# Side-chain swaps in an antibody against a gene transfer agent-like protein

The target was a gene transfer agent-like protein from Hyphomicrobiales, possibly a single domain of it. Its site lay mostly on strands, with a hydrophobic patch beside a cluster of charged residues.

Target sequence: MADTALAVIKAAIKALKEAPAVAALVSERVFADVPQREEFPYIVVSVQSEPFAANDFSGQTHQLRIQAFSRKPGSKEALQIRKAAVELLDRNEAVLVLEEGDLIKCEYSGLSDAFIEDDGKTWQSVCELKVVVI

Starting antibody Fv: VH: QVQLVQSGAEVKKPGASVKVSCKASGYTFTSYAIHWVRQAPGQGLEWMGYIKPKNGDTKYAQNFQDRVTMTRDTSISTAYMELSRLRSDDTAVYYCARSFGKKFQFAMDYWGQGTTVTVSS VL: DIVMSQSPSSLSASVGDRVTITCKSSQSIYDELFELDDLAWYQQKPGKSPKLLIYWADRRASGVPDRFSGSGSGTDFTLTISSLQPEDFATYYCQQYLNGFTFGQGTKLEIK

Computed backbone of the complex, before any changes:
């Protein structure tokens, strides 16, 4: 059974960087790790994965987490970034080109949140998509 | 640049056998099932079976089970379908097609150009 | 065996028209593992191989124009072409892939 978590992260970052609606908001600032001195706004992509098995194949379900970070007052910019990311990825499997594994499904899970961080300056928005790979 | 290229047209007499080849390129041949589907003149599509190229496992449609044999040669990325005891109603275009993904029980995204087999006395 | 029935068998339409084609399965083709319906739609032009348009009832295959859409669930499915183009005149097939592989009998779409 192949672990496709990295393939999903790479494909998501590439898709988000290449999408005009997202690039207009964050430029190329889409990361797998939060950089120490990066300019705002930016996106961080992560996954949590669990395996499954069926008849003649096995795969993984990935919870693809998209976090947007903003230093503008209020939640608007963070929410705009989240909306653009969801519109790009939800039910749009063709945009996620995996280096390994077969992408079966990519759907917005409905999970979302927006809040100001403990520094009182940074707004974060979050969404999750269910990504099934075999 | 996924491509499936089939062997040429065949003319056969009733009772003979035909073997159609399907050469794959542009992807990892052993990772995807190859289906065979036929279409009689003026008729719809009829699934015949599939082969998993990695291990050679097959599944045949019930009405072909006693007459069809599907094989492959992984060294040349080629699948084969042989239909024996031909009848005039086996006249059809025979297609190979790749499973959409590694889930072999799935849709078929790339198709060969088709091979016309004519069975006449 | 799961039987797939299409309607209509043929229809005539003009460029720009909205066209719908239906497909009914003899039993549910809902795939509980993936929580999706195991239904595909194919387009076939005369003398050509079929081309995959839709999988899982409503997902467009890569390169398929957005005027093509699929809908439905369980046993009742629809392919819609929102604004018919000259290149869309073809025969359309639905297919289930839950248990075995079964095609509908086809729907021929002709220019009016």
């Amino acid at each position: 059974m192949a672990d496709t978590a990295l393939a999903v992260i790479k494909a998501a970052i590439k898709a988000l960087k290449e999408a005009p609606a997202v690039a207009a908001l964050v430029s190329e600032r889409v990361f797998a790790d939060v950089p120490q001195r990066e300019e705002f706004p930016y996106i961080v992509v992560s996954v949590q994965s669990e395996p499954f098995a069926a008849n003649d194949f096995s795969g993984q379900t990935h919870q693809l987490r998209i976090q947007a970070f903003s230093r503008k007052p209020g939640s608007k910019e963070a929410l705009q970034i989240r909306k653009a990311a969801v519109e790009l990825l939800d039910r749009n499997e063709a945009v996620l080109v995996l280096e390994e594994g077969d992408l079966i499904k990519c759907e917005y899970s409905g999970l979302s949140d927006a809040f100001i961080e403990d520094d009182g300056k940074t707004w974060q928005s979050v969404c999750e998509l269910k990504v099934v790979v075999i | 640049q996924v491509q499936l290229v089939q062997s040429g047209a065949e003319v056969k007499k009733p009772g003979a056998s035909v073997k159609v080849s399907c050469k794959a390129s542009g992807y990892t041949f052993t990772s995807y099932a190859i289906h065979w589907v036929r279409q009689a003149p003026g008729q719809g599509l009829e699934w015949m079976g599939y082969i998993k190229p990695k291990n050679g496992d097959t599944k045949y449609a019930q009405n072909f089970q006693d007459r069809v044999t599907m094989t492959r040669d992984t060294s040349i990325s080629t699948a084969y379908m042989e239909l024996s005891r031909l009848r005039s109603d086996d006249t059809a275009v025979y297609y190979c097609a790749r499973s959409f993904g590694k889930k072999f029980q799935f849709a078929m995204d790339y198709w060969g150009q088709g091979t016309t087999v004519t069975v006449s006395s | 065996d799961i039987v797939m029935s299409q309607s209509p068998s043929s229809l005539s339409a003009s460029v720009g028209d909205r066209v719908t084609i239906t497909c009914k399965s003899s039993q549910s083709i809902y795939d509980e593992l993936f929580e999706l319906d195991d239904l595909a739609w194919y387009q076939q032009k005369p003398g050509k191989s079929p081309k995959l348009l839709i999988y899982w009832a409503d997902r467009r295959a890569s390169g398929v124009p957005d005027r093509f859409s699929g809908s439905g669930s369980g046993t009742d499915f629809t392919l819609t072409i929102s604004s018919l183009q000259p290149e869309d005149f073809a025969t359309y097939y639905c297919q289930q892939y839950l248990n075995g592989f079964t095609f509908g009998q086809g729907t021929k779409l002709e220019i009016k």

Residues are numbered sequentially along each chain, not by an antibody scheme. All structures and effects on binding came from computed models, not measurements.

In the starting model, light Phe34 lay against target Phe52, Phe57, Ile104, Val132 and Ile134. Salt bridges joined light Glu35 to target Lys105 and Lys130, light Asp58 to target Arg91, and light Arg59 to target Glu93 and Glu107. Heavy CDR-H3 reached target Asp102 and Ile134. Each variant was built on and compared with the parent, the best design up to that point.

1. Heavy Y32T/light R59V decreased predicted affinity. Heavy Tyr32 in CDR-H1 had only grazed target Asp102, whereas light Arg59 in CDR-L2 had paired with target Glu93 and Glu107. Valine cannot form those salt bridges, a plausible cause, but the variant could not be placed reliably and the two swaps were not separated.

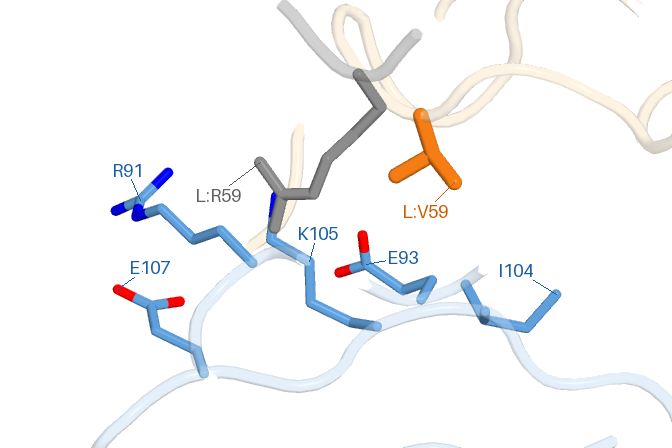
Light R59V is shown near target Arg91, Glu93 and Glu107, with the old side chain gray, the new one orange and target residues blue. Each close-up shows one of several predicted models, with close polar atoms joined by dashes; the description keeps to bonds found in a majority of the models.

2. With light F34I/R59K, predicted affinity was lower. Light Phe34 in CDR-L1 had covered the target's hydrophobic patch. The smaller isoleucine may have covered less, and lysine may have matched the target glutamates less well than arginine, but no dependable model emerged to check either idea.

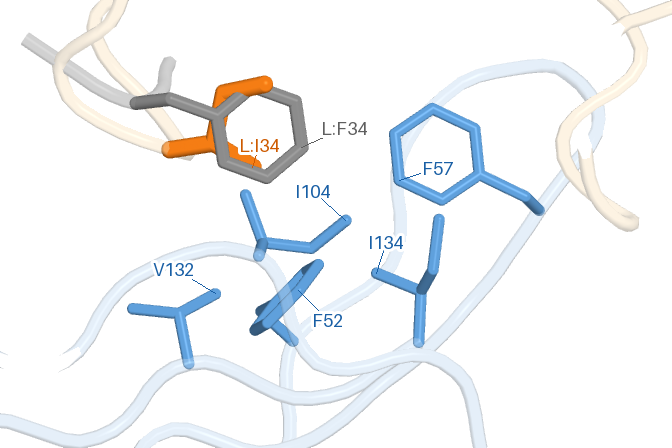
Light F34I is shown with target Phe52, Phe57, Ile104, Val132 and Ile134.

3. Light W56Q/R59D was predicted to destabilize the complex. These CDR-L2 swaps removed a ring that had rested on target Ile104 and put a negative charge where arginine had met target Glu93 and Glu107. Lost packing and repulsion were both possible, though the new binding geometry was uncertain.

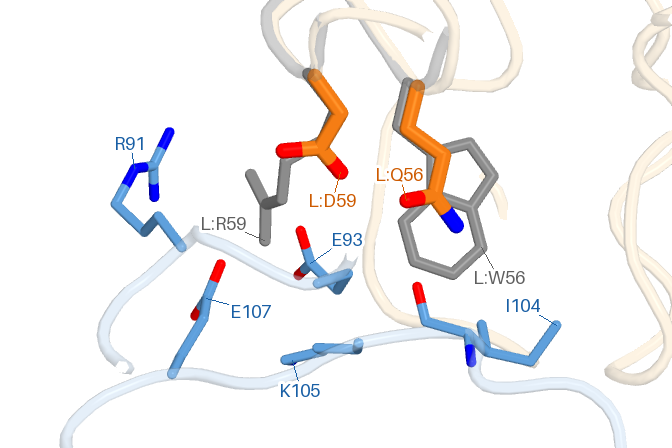
Light W56Q/R59D is overlaid on the parent's pose near target Glu93, Ile104 and Glu107.

4. Heavy F106M/light D31I increased predicted affinity, and this variant became the parent. Heavy Phe106 in CDR-H3 had only brushed target Ile104, light Asp31 in CDR-L1 had no lasting contact, and neither replacement steadily touched the target. Elsewhere, heavy Phe104 gained packing on target Phe57 and light Tyr55 gained a hydrogen bond to target Glu93, while light Arg59 lost its packing on that glutamate but kept the salt bridge. The benefit was probably indirect and could not be assigned to either swap.

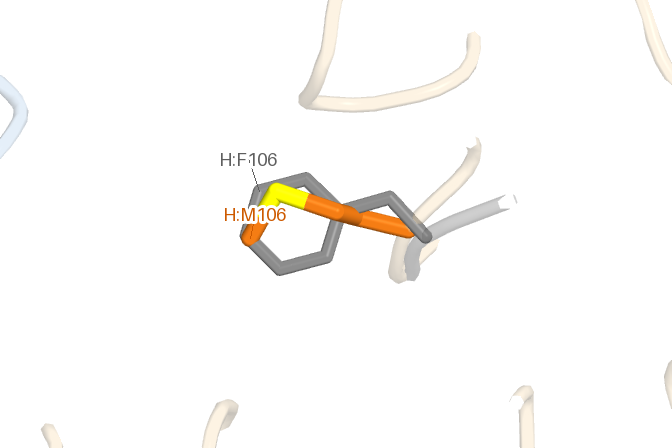
Heavy F106M is shown with the old binder overlaid on the new pose and no target residue close enough to draw.

5. Heavy K102R lowered predicted affinity. This CDR-H3 lysine had packed against target Asp102 and made a backbone hydrogen bond to it. Arginine kept the packing but traded that bond for a salt bridge to the same aspartate and a hydrogen bond to the backbone of target Leu98. The original backbone bond may have been worth more than these additions.

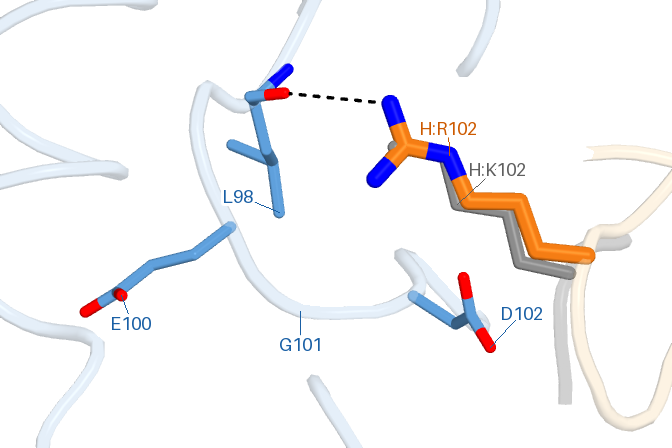
Heavy K102R is shown with target Leu98, Glu100, Gly101 and Asp102.

6. After light E35W, predicted affinity decreased sharply. The CDR-L1 glutamate had formed a salt bridge with target Lys105, and the variant found no convincing orientation. A bulky, neutral ring probably suited this lysine-bearing surface poorly.

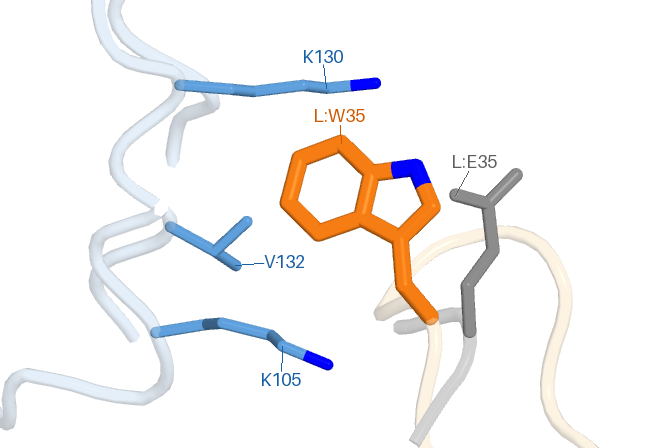
Light E35W is shown with target Lys105, Lys130 and Val132.

7. Heavy K102R/Q105P was predicted to destabilize the complex greatly. Heavy Lys102 had bonded to target Asp102, while heavy Gln105, also in CDR-H3, had no consistent target partner. The new contacts could not be resolved, but the loss exceeded that of K102R alone, casting suspicion on the proline.

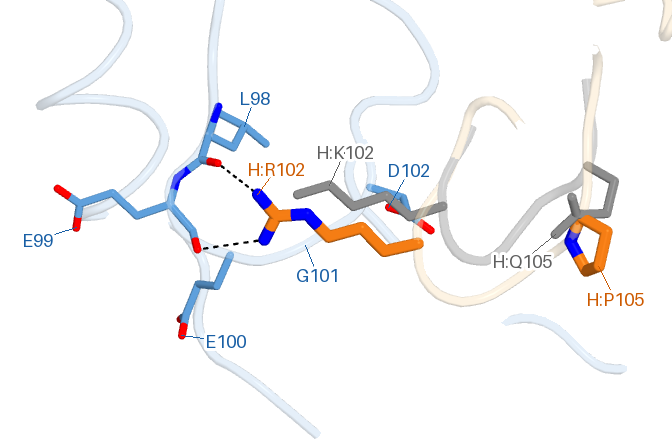
Heavy K102R/Q105P is shown beside target Leu98 through Asp102.

8. Heavy Q105P alone gave far lower predicted affinity. No trustworthy complex emerged, even though the glutamine had held no steady contact. Proline restricts the backbone and lacks an amide hydrogen, so it may have distorted the loop that presented neighboring residues to the target.

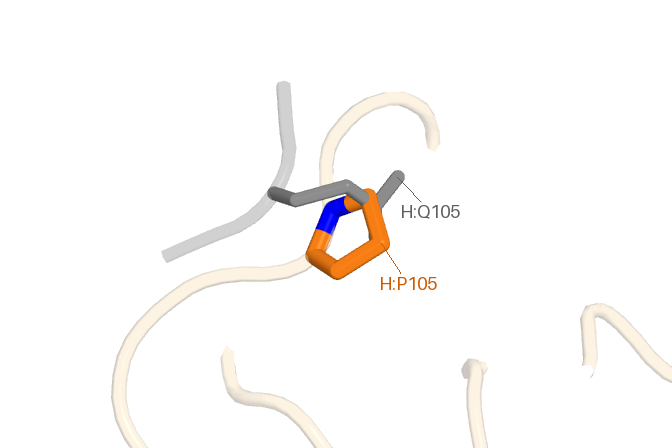
Heavy Q105P is shown with no target residue in drawing range.

9. Light R59V on its own strongly decreased predicted affinity. The arginine had packed against target Arg91, despite their like charges, and bridged to target Glu93 and Glu107. With valine, the antibody had no well-defined placement. This isolated swap suggested that the salt bridges and packing outweighed any repulsion.

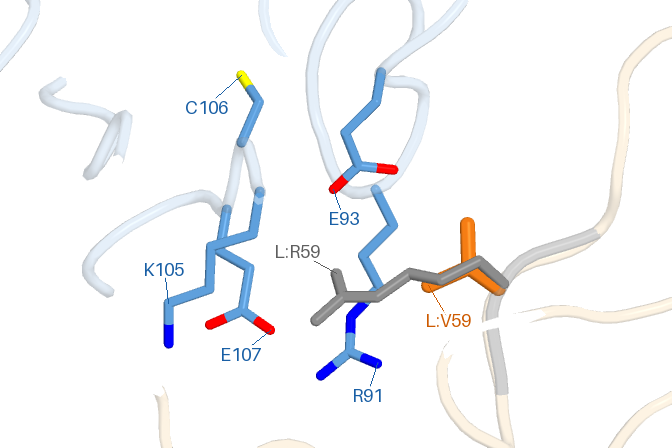
Light R59V is overlaid on the parent's pose near target Arg91, Glu93 and Glu107.

10. Light D38S was predicted to stabilize the complex and was carried forward. Neither aspartate nor serine at this CDR-L1 position kept a contact with the target, and elsewhere light Phe34 lost its packing on target Phe52. The contacts did not explain the gain.

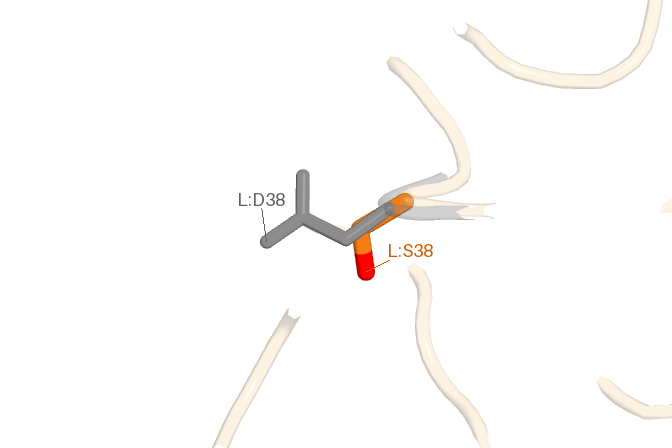
Light D38S is shown with no target residue near enough to draw.

11. For light R59K, predicted affinity was much lower. Lysine kept the salt bridge to target Glu93 but lost the one to target Glu107 and the packing on target Arg91. Hydrogen bonds from light Tyr55 to target Glu93 and from light Trp56 to the backbone of target Ile104 also disappeared, although heavy Phe104 gained contact with target Ile134. Positive charge alone seemed insufficient: arginine's broad guanidinium group was probably needed to span both glutamates.

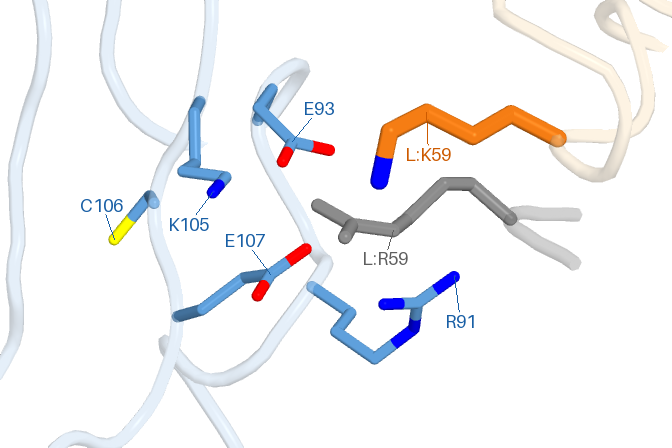
Light R59K is shown with target Arg91, Glu93 and Glu107.

12. Light L33N/R59S caused a large decrease in predicted affinity. Light Leu33 in CDR-L1 had lain against target Phe52, Ala54 and Phe57, an unpromising setting for polar asparagine, and serine could not replace the salt bridges of light Arg59. Without a reliable structure, each swap's share remained unknown.

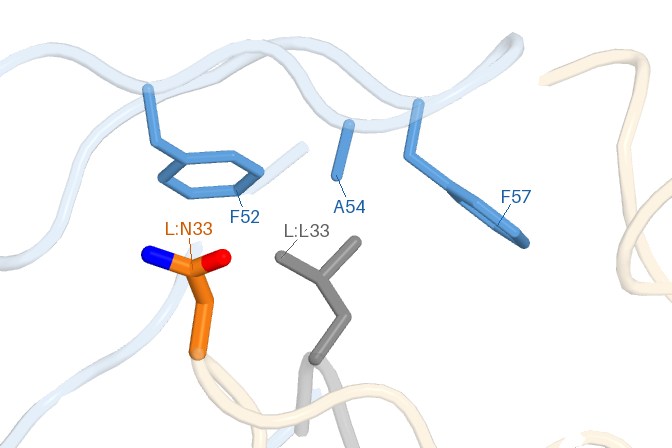
Light L33N is shown with target Phe52, Ala54 and Phe57.

13. Heavy K52R left predicted affinity about the same, and the parent was retained. Neither side chain at this CDR-H2 position steadily engaged the target, consistent with a conservative swap outside the interface.

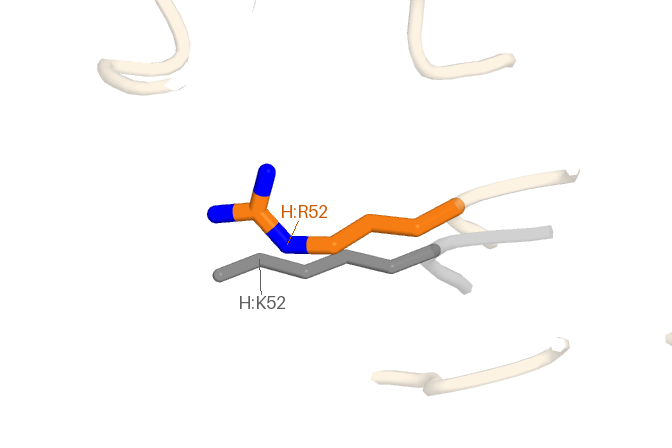
Heavy K52R is shown with no target residue close enough to include.

14. Heavy K103S/light Y55F made little difference to predicted affinity and was not kept. In CDR-H3, serine preserved the lysine's backbone hydrogen bond to target Asp102 and its packing on target Ile134. In the light framework, phenylalanine lost the tyrosine's hydrogen bond to target Glu93. The antibody also shifted: heavy Lys59 and Gln105 gained contacts around target Asp56, while heavy Lys102 and Phe104 gave up some of theirs. Gains and losses may have cancelled.

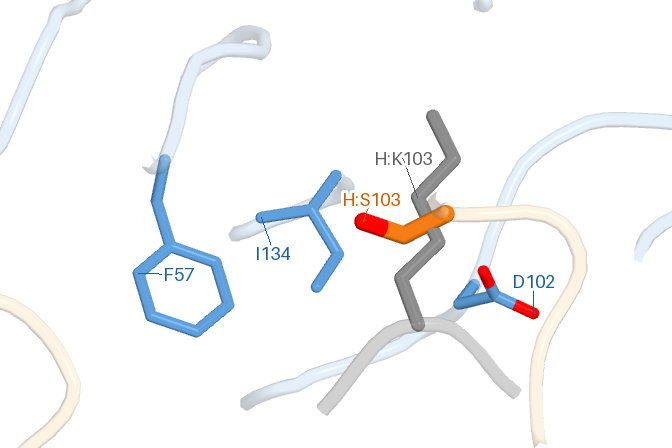
Heavy K103S is shown with target Phe57, Asp102 and Ile134.

15. With heavy K103Y/light R59Q, predicted affinity decreased steeply. Tyrosine kept the lysine's contacts and added packing on target Gly101, but glutamine only skimmed target Arg91 and Glu93. Among other changes, light Glu35 lost its bridge to target Lys130. Given the earlier single swaps, removing light Arg59 was the likelier cause.

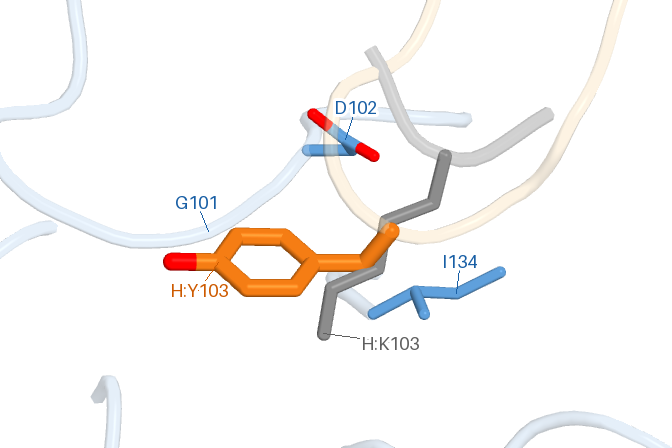
Heavy K103Y is shown with target Gly101, Asp102 and Ile134.

16. Light Y55R/R59L was predicted to destabilize the complex severely. Light Arg55 scarcely reached target Glu93, to which the tyrosine had bonded, and light Leu59 made only glancing contact with target Arg91 and Glu93. An arginine placed nearby apparently could not substitute for the original one.

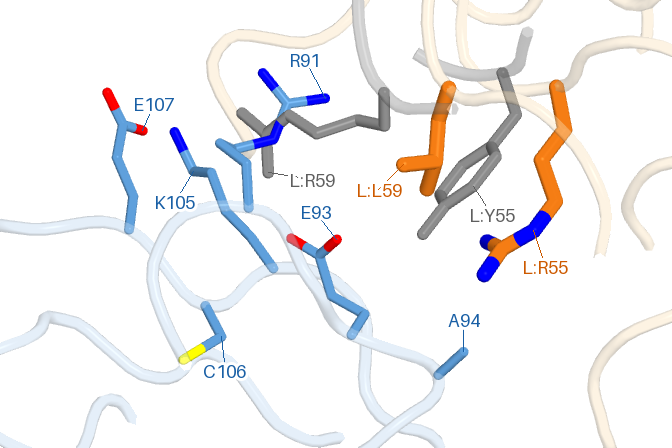
Light Y55R/R59L is shown with target Arg91, Glu93 and Glu107.

17. Heavy K102H/light L33I gave higher predicted affinity and was kept. Histidine retained the backbone hydrogen bond to target Asp102, which arginine had lost, but gave up the lysine's packing there. Isoleucine stayed on target Phe52 and Ala54 while leaving target Phe57. These trimmed contacts did not explain the improvement, and neither swap was tested alone.

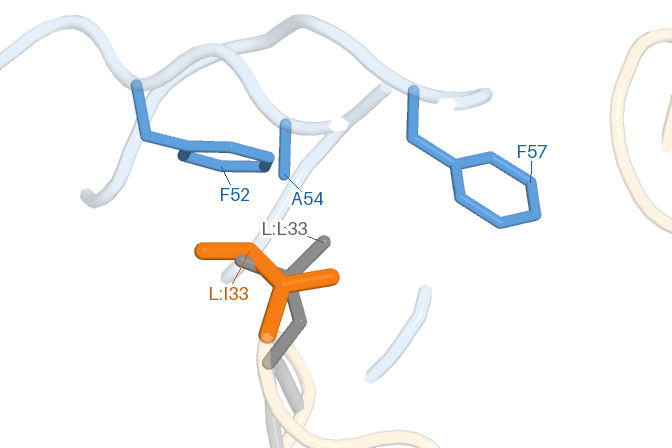
Light L33I is shown with target Phe52, Ala54 and Phe57.

The best design overall combined heavy K102H/F106M with light D31I/L33I/D38S. Its predicted affinity was far higher than that of the starting antibody, and its interface was modelled with moderate confidence.

Final sequence: VH: QVQLVQSGAEVKKPGASVKVSCKASGYTFTSYAIHWVRQAPGQGLEWMGYIKPKNGDTKYAQNFQDRVTMTRDTSISTAYMELSRLRSDDTAVYYCARSFGHKFQMAMDYWGQGTTVTVSS VL: DIVMSQSPSSLSASVGDRVTITCKSSQSIYIEIFELDSLAWYQQKPGKSPKLLIYWADRRASGVPDRFSGSGSGTDFTLTISSLQPEDFATYYCQQYLNGFTFGQGTKLEIK

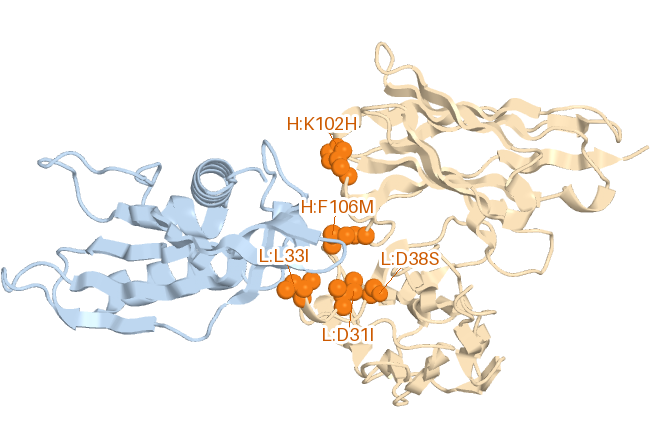
The whole final complex is shown with the target pale blue, the binder pale orange and the side chains that differ from the start as orange spheres.

Against this target, the predictions most clearly favor arginine at light 59, spanning target Glu93 and Glu107. Every variant that replaced it lost predicted affinity, even with lysine. They also favor glutamate over a bulky aromatic at light 35, facing target Lys105 and Lys130. Light Asp58 paired with target Arg91 but was never varied.

On the target's hydrophobic patch, the favored designs carry phenylalanine at light 34 and a branched aliphatic residue at light 33, with light Trp56 beside target Ile104, although these positions were only changed in combination. In heavy CDR-H3, Phe100 and Phe104 supply packing, while positions 102 and 103 appear to need side chains that preserve their backbone hydrogen bonds to target Asp102. The predictions argue against arginine at heavy 102 and proline at heavy 105. They also support exploring loop positions with little direct contact, where light Ser38 and the pairing of heavy Met106 with light Ile31 raised predicted affinity.